Designing a minibinder for ThiS

A methionine just before the glycine-rich tail of ThiS, a bacterial sulfur carrier protein, marks one edge of the site studied here. From there the site runs across neighbouring strands to a loop and a small helix. Every structure and outcome below comes from a model's prediction, and none has been measured in an experiment.

Target sequence: MQIQVNGKTMDIAEGTTVKALLESLGIPQQGTAVELNREIVPRSQHEKTPLKEGDRVEIVRMVGGG

Starting binder, 87 residues: PSKELERKLRMLARALLKPGEYFKENFFIIAENIAKEAGEKEGRKEIKKIFKKYEPEINKSEEARKIKELFLKSGSFEEFFKELDKQ

Predicted structure:
Amino acid sequence: MQIQVNGKTMDIAEGTTVKALLESLGIPQQGTAVELNREIVPRSQHEKTPLKEGDRVEIVRMVGGG
Amino acid sequence: PSKELERKLRMLARALLKPGEYFKENFFIIAENIAKEAGEKEGRKEIKKIFKKYEPEINKSEEARKIKELFLKSGSFEEFFKELDKQ
């Protein structure tokens, strides 16, 4: 299925969660802000939030590291 | 503002309009990225525009209002981030 991440199209497996997406991109959950379809997904919800065809995800990482 | 900066500014605004779990952490991360991408002067200018544009909505939430007031009271991003981390 296809989603957009930071304005770029990606193909992902069905049932992929926000947490799994971050893992596939090598992005740690801590120090990362995620928005799904114009709504912030809190870190506690990353593993509980499945992605769907056509979803729009914005990912912003802490610059200072961690 | 660049496309990337504009996305971050919109993301910051949405966080302010609907504060939720981890609001301070998310605001910190997004604001830090705006500061690094835009620089001190332009970054603060753009964030202040957001506060002005959505002032009624922001003031309805104690969390969002307090972050706005802290940011405006601070003279720099560095000062703001230090004070926010104490919250």

The binder meets ThiS with its first two helices and the loop between them. Each step changes the binder and compares the variant with the current lead, the best design so far, which at first is the starting sequence.

Step 1. What do Arg7Lys, Glu25Tyr and Lys82Glu do together?

Result: The variant comes out far behind in the prediction, and the model cannot place it reliably. In the lead, binder Arg7 forms a salt bridge with target Glu58, and binder Glu25 forms one with target Arg43. Lysine keeps the first charge with less reach, while tyrosine removes the second. Binder Lys82 has no lasting contact. Disturbed charge pairs are a plausible cause, though no change is tested alone.

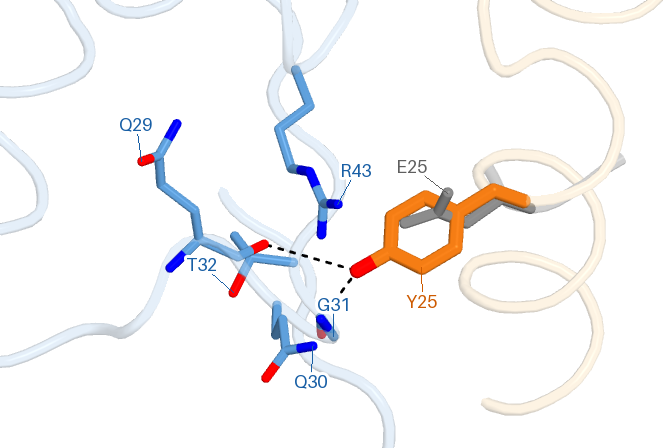
Glu25Tyr near target Gln30, Thr32 and Arg43, with the old side chain gray, the new one orange and target residues blue. Here and below, any dashes link polar atoms that lie close in one sampled model; the text goes by what most predictions agree on, which may be fewer bonds.

Step 2. How does the binder fare with Arg7Lys, Met11Leu and Glu32Asp?

Result: It is much less likely to bind, by the model. Binder Met11 lies against target Ala33, Val34, Glu35, Ile40 and Val60, whereas the shorter, branched leucine reaches only Glu35 and Ile40. Binder Lys7 only grazes target Glu58, losing the salt bridge. Binder Asp32 keeps a hydrogen bond to the backbone of target Val63 but not Gly64. The thinner contact along the first helix may explain the drop.

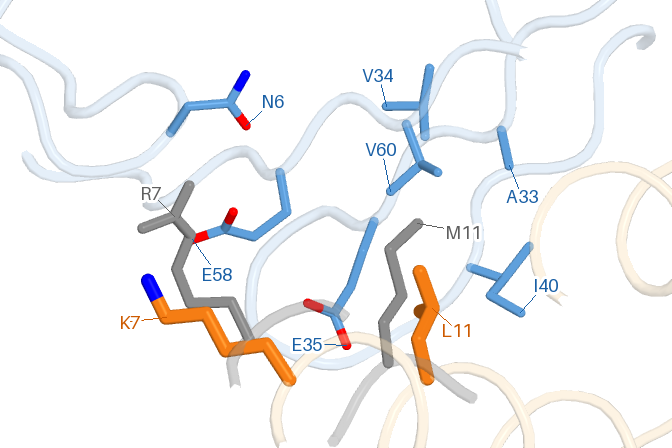
Met11Leu and Arg7Lys with target Ala33, Val34, Glu35, Ile40, Glu58 and Val60.

Step 3. What happens with Glu21Ile, in the binder's loop?

Result: This change is predicted to be harmful. Glutamate rests on target Pro42 and hydrogen-bonds to target Ser44. Isoleucine still touches the proline but has no polar group for the serine, which suggests that the hydrogen bond matters.

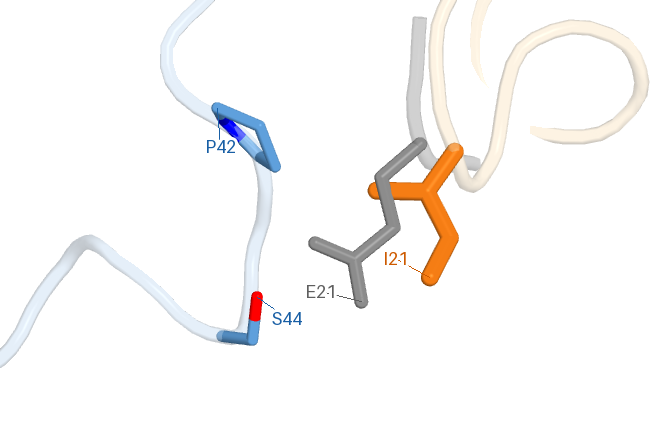
Glu21Ile beside target Pro42 and Ser44.

Step 4. What follows from Arg14Met, Lys18Arg and Glu32Thr?

Result: The set is predicted to be very harmful, leaving the binder's position uncertain. Binder Arg14 pairs with target Glu35, despite the like charge of target Arg38 nearby, and methionine cannot form that salt bridge. Arginine at 18 keeps the charge facing target Glu39 but alters its shape, and threonine at 32 has less reach toward the target's tail. Any of these could contribute.

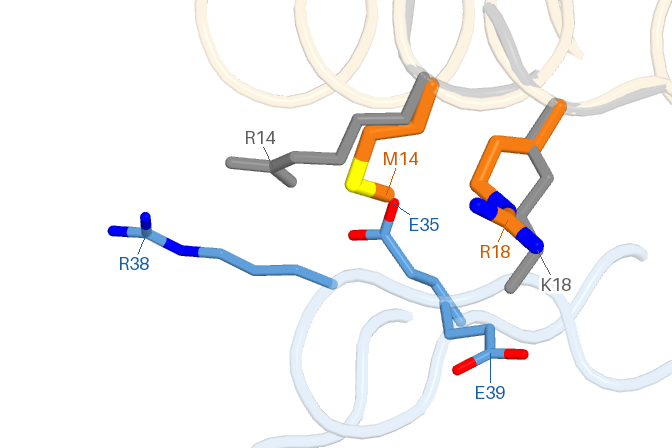
Arg14Met and Lys18Arg laid onto the earlier design's pose, near target Glu35, Arg38 and Glu39.

Step 5. Where do Met11His and Lys18Asn leave the design?

Result: They leave it far behind in the prediction, without a dependable binding arrangement. Histidine puts a rigid polar ring where methionine lay along a largely nonpolar patch, and asparagine lacks the charge that paired with target Glu39. Either loss could be responsible.

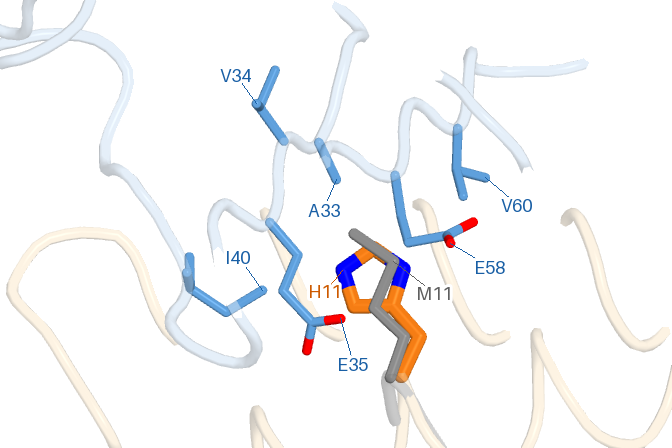
Met11His laid onto the earlier design's pose, near target Ala33, Val34, Glu35, Ile40 and Val60.

Step 6. What is the effect of Lys3Ala?

Result: It is predicted to be harmless, with about the same standing as the lead, and is not kept. Neither side chain at this spot near the start of the first helix makes steady contact with ThiS. Binder Tyr22 slips off target Pro42 at no evident cost.

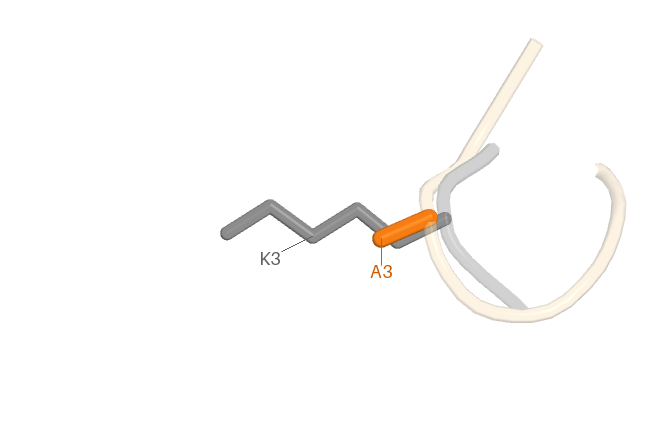
Lys3Ala, with no target residue close enough to be drawn.

Step 7. What does Glu32Asp do by itself?

Result: It is predicted to be helpful, and the variant becomes the current lead. Aspartate, on the second helix, keeps the hydrogen bonds to the backbone of target Val63 and Gly64, and now leans on target Met62 instead of Val63. Binder Phe28 also gains contact with Met62. The shorter side chain may let the helix settle closer to this methionine. The loss in step 2 therefore probably arose from the other changes there.

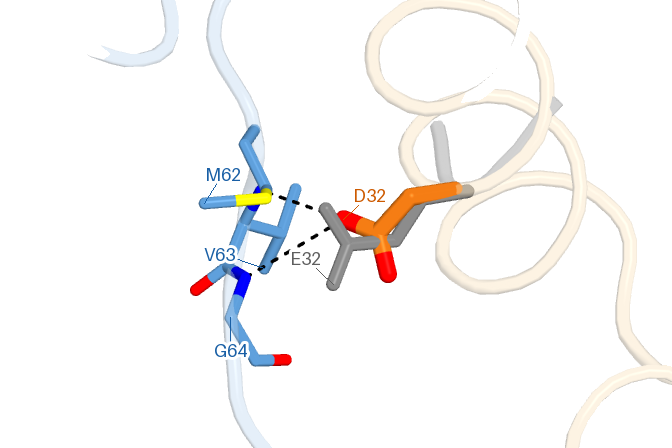
Glu32Asp beside target Met62, Val63 and Gly64.

Step 8. How do Met11Lys, Lys18Tyr and Asp32Asn compare with the lead?

Result: The model rates this variant much less likely to bind and finds no trustworthy placement for it. Lysine brings a charge to the patch around target Ala33, Ile40 and Val60, and tyrosine gives up the salt bridge to target Glu39. Asparagine retains aspartate's size and can still form hydrogen bonds, so chemistry points more toward the first two changes.

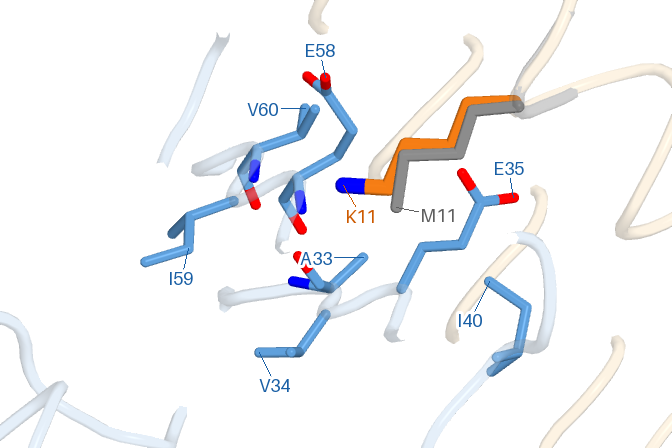
Met11Lys laid onto the earlier design's pose, near target Ala33, Glu35, Ile40 and Val60.

Step 9. What comes of Lys18His?

Result: The variant comes out behind in the prediction. Histidine, shorter and mostly uncharged, loses the salt bridge to target Glu39 and finds no other steady partner. Binder Ala15 picks up target Ile40, but binder Asp32 lets go of target Met62 and Gly64. The loop's charge pair may help hold the wider interface in place.

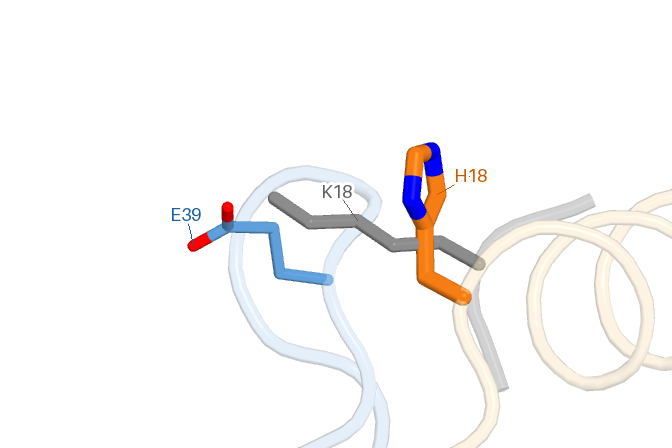
Lys18His near target Glu39.

Step 10. What about Lys8Ile, Asn26Gln and Asp32Met?

Result: Together they are predicted to be harmful. Binder Ile8 sits more firmly on target Val60, and binder Gln26 on target Ala33 and Ile40, where the old residues only brushed the surface. Binder Arg7 gains contacts too. However, binder Met32 keeps target Met62 without the hydrogen bonds to the tail, and binder Met11 loses target Val34 and Ile40. The added packing apparently fails to repay those losses.

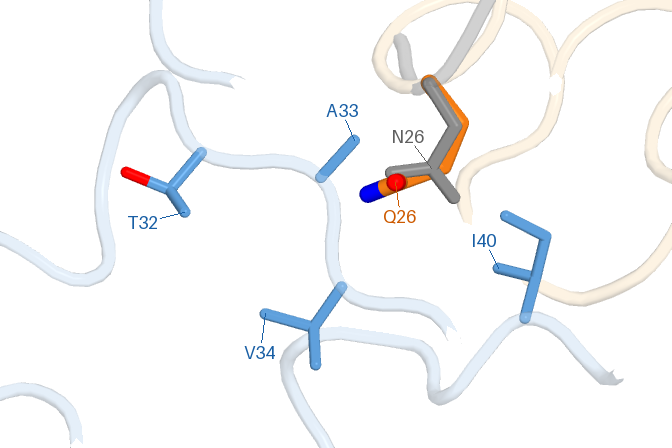
Asn26Gln beside target Thr32, Ala33, Val34 and Ile40.

Step 11. How does the pair Asp32Asn and Glu63Lys perform?

Result: It comes out ahead in the prediction, and both changes enter the current lead. Binder Asn32 still touches target Met62 and hydrogen-bonds to the backbone of target Val63, though no longer to Gly64. Binder position 63, on the fourth helix, has no steady contact before or after. The contacts do not explain the gain, and neither change can take the credit alone.

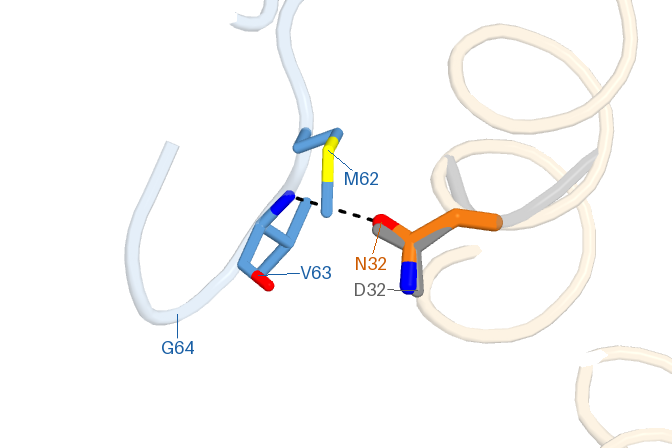
Asp32Asn beside target Met62, Val63 and Gly64.

Step 12. What do Glu21Asn and Glu25Ser bring?

Result: They make the design far less likely to bind, by the model. Both new side chains are shorter and neutral, and neither holds on to ThiS. Binder position 21 loses target Pro42 and Ser44, position 25 loses its salt bridge with target Arg43, and binder Tyr22 also leaves that arginine. This end of the interface seems to depend on the reach and polarity of the glutamates.

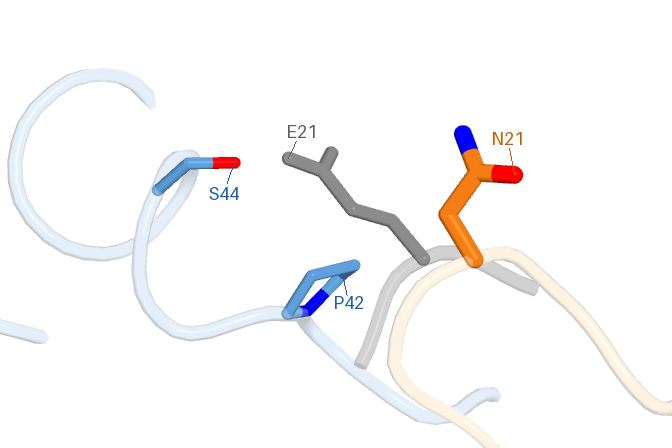
Glu21Asn near target Pro42 and Ser44.

Step 13. What happens with Tyr22Asn, Phe28Met and Ile29Tyr?

Result: The prediction puts this variant far behind. Binder Ile29 spans target Gly31, Thr32, Ala33, Val60, Arg61 and Met62, but the bulkier tyrosine misses Val60 and Arg61. Binder Met28 hardly reaches target Met62. Binder Asn22 trades ring contacts with target Pro42 and Arg43 for a hydrogen bond to the Arg43 backbone. Packing suffers at each position, so the blame cannot be apportioned.

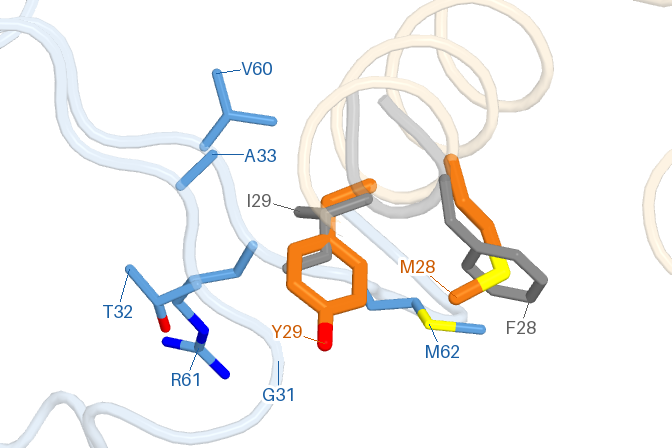
Ile29Tyr and Phe28Met with target Gly31, Thr32, Ala33, Val60, Arg61 and Met62.

Step 14. Where do Arg14Phe and Ile29Thr take the design?

Result: The pair is predicted to be very harmful, and no convincing complex emerges. Phenylalanine cannot form the salt bridge with target Glu35. Threonine branches like isoleucine but is smaller and polar, probably a poor match for the surface around target Ala33 and Val60.

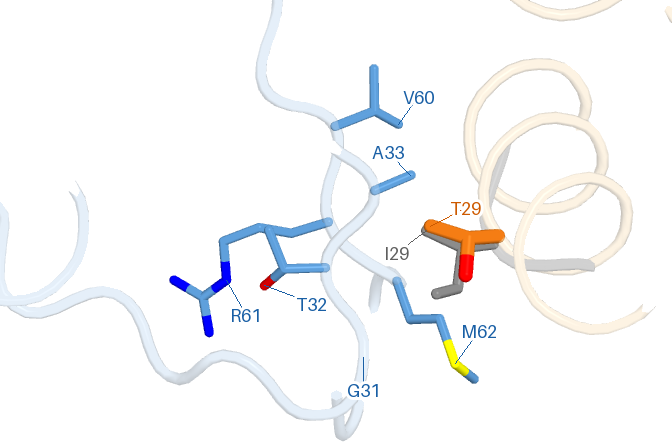
Ile29Thr laid onto the earlier design's pose, near target Thr32, Ala33, Val60 and Met62.

Step 15. What does Ile29Leu do alone?

Result: The variant is much less likely to bind, by the model. Leucine has isoleucine's size but branches one carbon farther from the backbone, and it misses target Val60 and Arg61. Binder Met11 also loses target Val34, and binder Ile30 loses target Ala33. Being nonpolar is apparently not enough here, since the shape must fit as well.

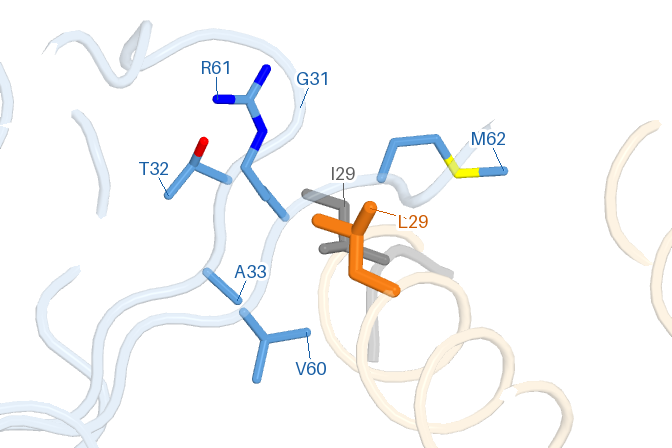
Ile29Leu among target Gly31, Thr32, Ala33, Val60, Arg61 and Met62.

Step 16. How do Lys8Ile, Tyr22Val and Ile29Val fare?

Result: They come out far behind in the prediction. Binder Val29 keeps target Val60 and Arg61 but loses Thr32. Binder Val22 holds target Pro42 without reaching Arg43, and binder Ile8, like the lysine, only skims target Val60. Although binder Arg7 gains contacts, binder Met11 pulls away from target Ala33 and Val34. The smaller side chains may leave the interface underfilled.

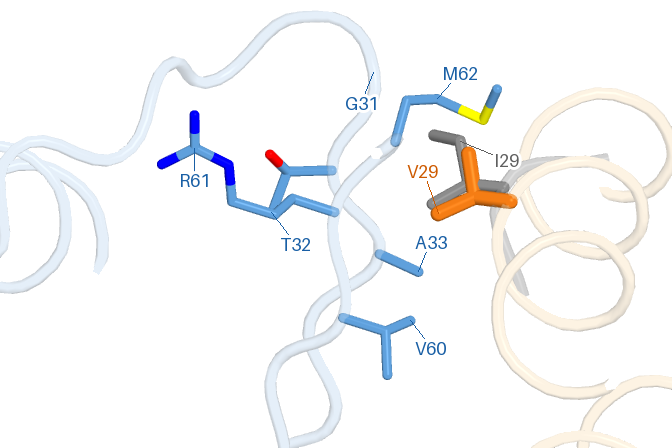
Ile29Val among target Gly31, Thr32, Ala33, Val60, Arg61 and Met62.

Step 17. What follows from Lys3Ala, Ala13Leu and Phe28His?

Result: This variant is more likely to bind, by the model, and becomes the current lead with all three changes. Histidine keeps a ring against target Met62, while binder positions 3 and 13 remain without steady contact. Elsewhere, binder Arg7 settles against target Glu58 and binder Asn26 against target Ile40. Lys3Ala made little difference alone in step 6, which hints at the other two changes but does not separate them.

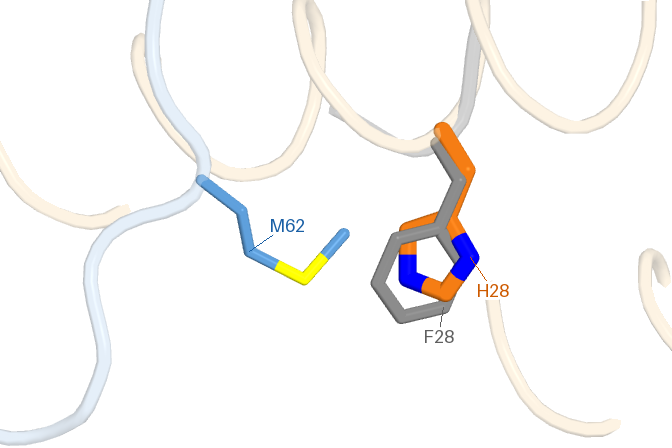
Phe28His beside target Met62.

Step 18. What is the effect of Met11Lys with Glu37Pro?

Result: The effect is predicted to be very harmful, and the binder's placement becomes unreliable. Lysine again puts a charge in methionine's largely nonpolar seat. Binder Glu37 only brushes target Val63, but proline there could distort the second helix, so either change may be at fault.

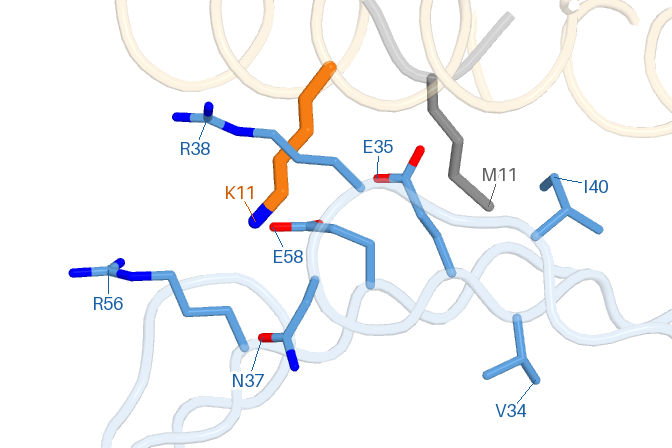
Met11Lys laid onto the earlier design's pose, near target Val34, Glu35, Ile40 and Glu58.

Step 19. What do Met11Ile and Ile29Ala do?

Result: The design falls far behind in the prediction, with no well-defined position on ThiS. Isoleucine lacks the length and flexibility with which binder Met11 covers target Ala33, Ile40 and Val60. Alanine removes most of the side chain that reached from target Gly31 to Met62. Both central nonpolar contacts are probably weakened at once.

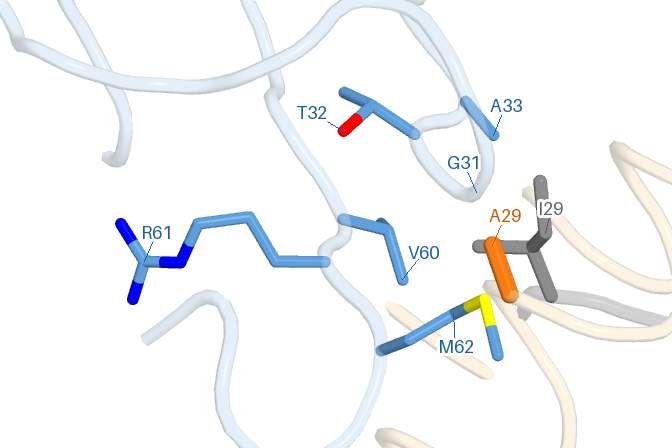
Ile29Ala near target Gly31, Thr32, Ala33, Val60, Arg61 and Met62.

The best design overall is the lead from step 17, which carries Lys3Ala, Ala13Leu, Phe28His, Glu32Asn and Glu63Lys. It comes out far ahead of the starting binder in the prediction, and its interface is modelled with confidence.

Final sequence: PSAELERKLRMLLRALLKPGEYFKENFHIIANNIAKEAGEKEGRKEIKKIFKKYEPEINKSEKARKIKELFLKSGSFEEFFKELDKQ

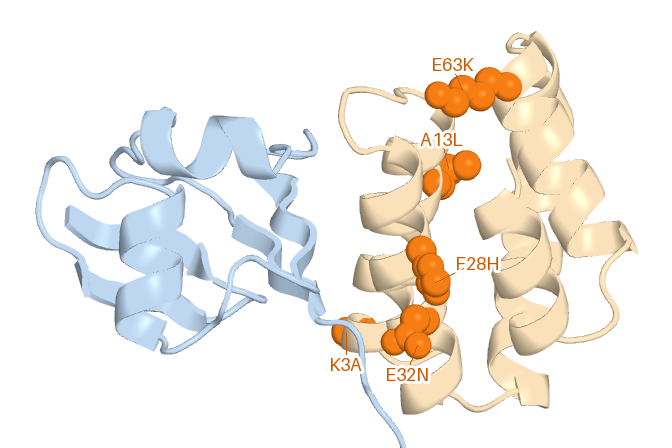
The final complex, with the target pale blue, the binder pale orange and side chains that differ from the start as orange spheres.

At the centre of this site, the predictions favor close-fitting nonpolar side chains over target Ala33 and Val60, namely binder Ile29 and Met11. Even leucine is disfavored at 29. Every replacement for Met11 fell behind, though always alongside other changes.

Around that centre, they favor keeping the salt bridges from binder Arg7, Arg14, Lys18 and Glu25 to target Glu58, Glu35, Glu39 and Arg43, respectively. Only the Lys18 pair was tested alone. They also favor binder Glu21 for its hydrogen bond to target Ser44 and, less certainly, binder Tyr22 against target Arg43.

At the target's tail, the predictions favor a short polar residue at binder position 32, aspartate or asparagine, that touches target Met62 and hydrogen-bonds to the backbone of target Val63. A ring at binder position 28 fits beside that methionine. They argue against shrinking, reshaping or charging the central nonpolar residues, and against giving up salt bridges or hydrogen bonds at the rim for extra nonpolar surface.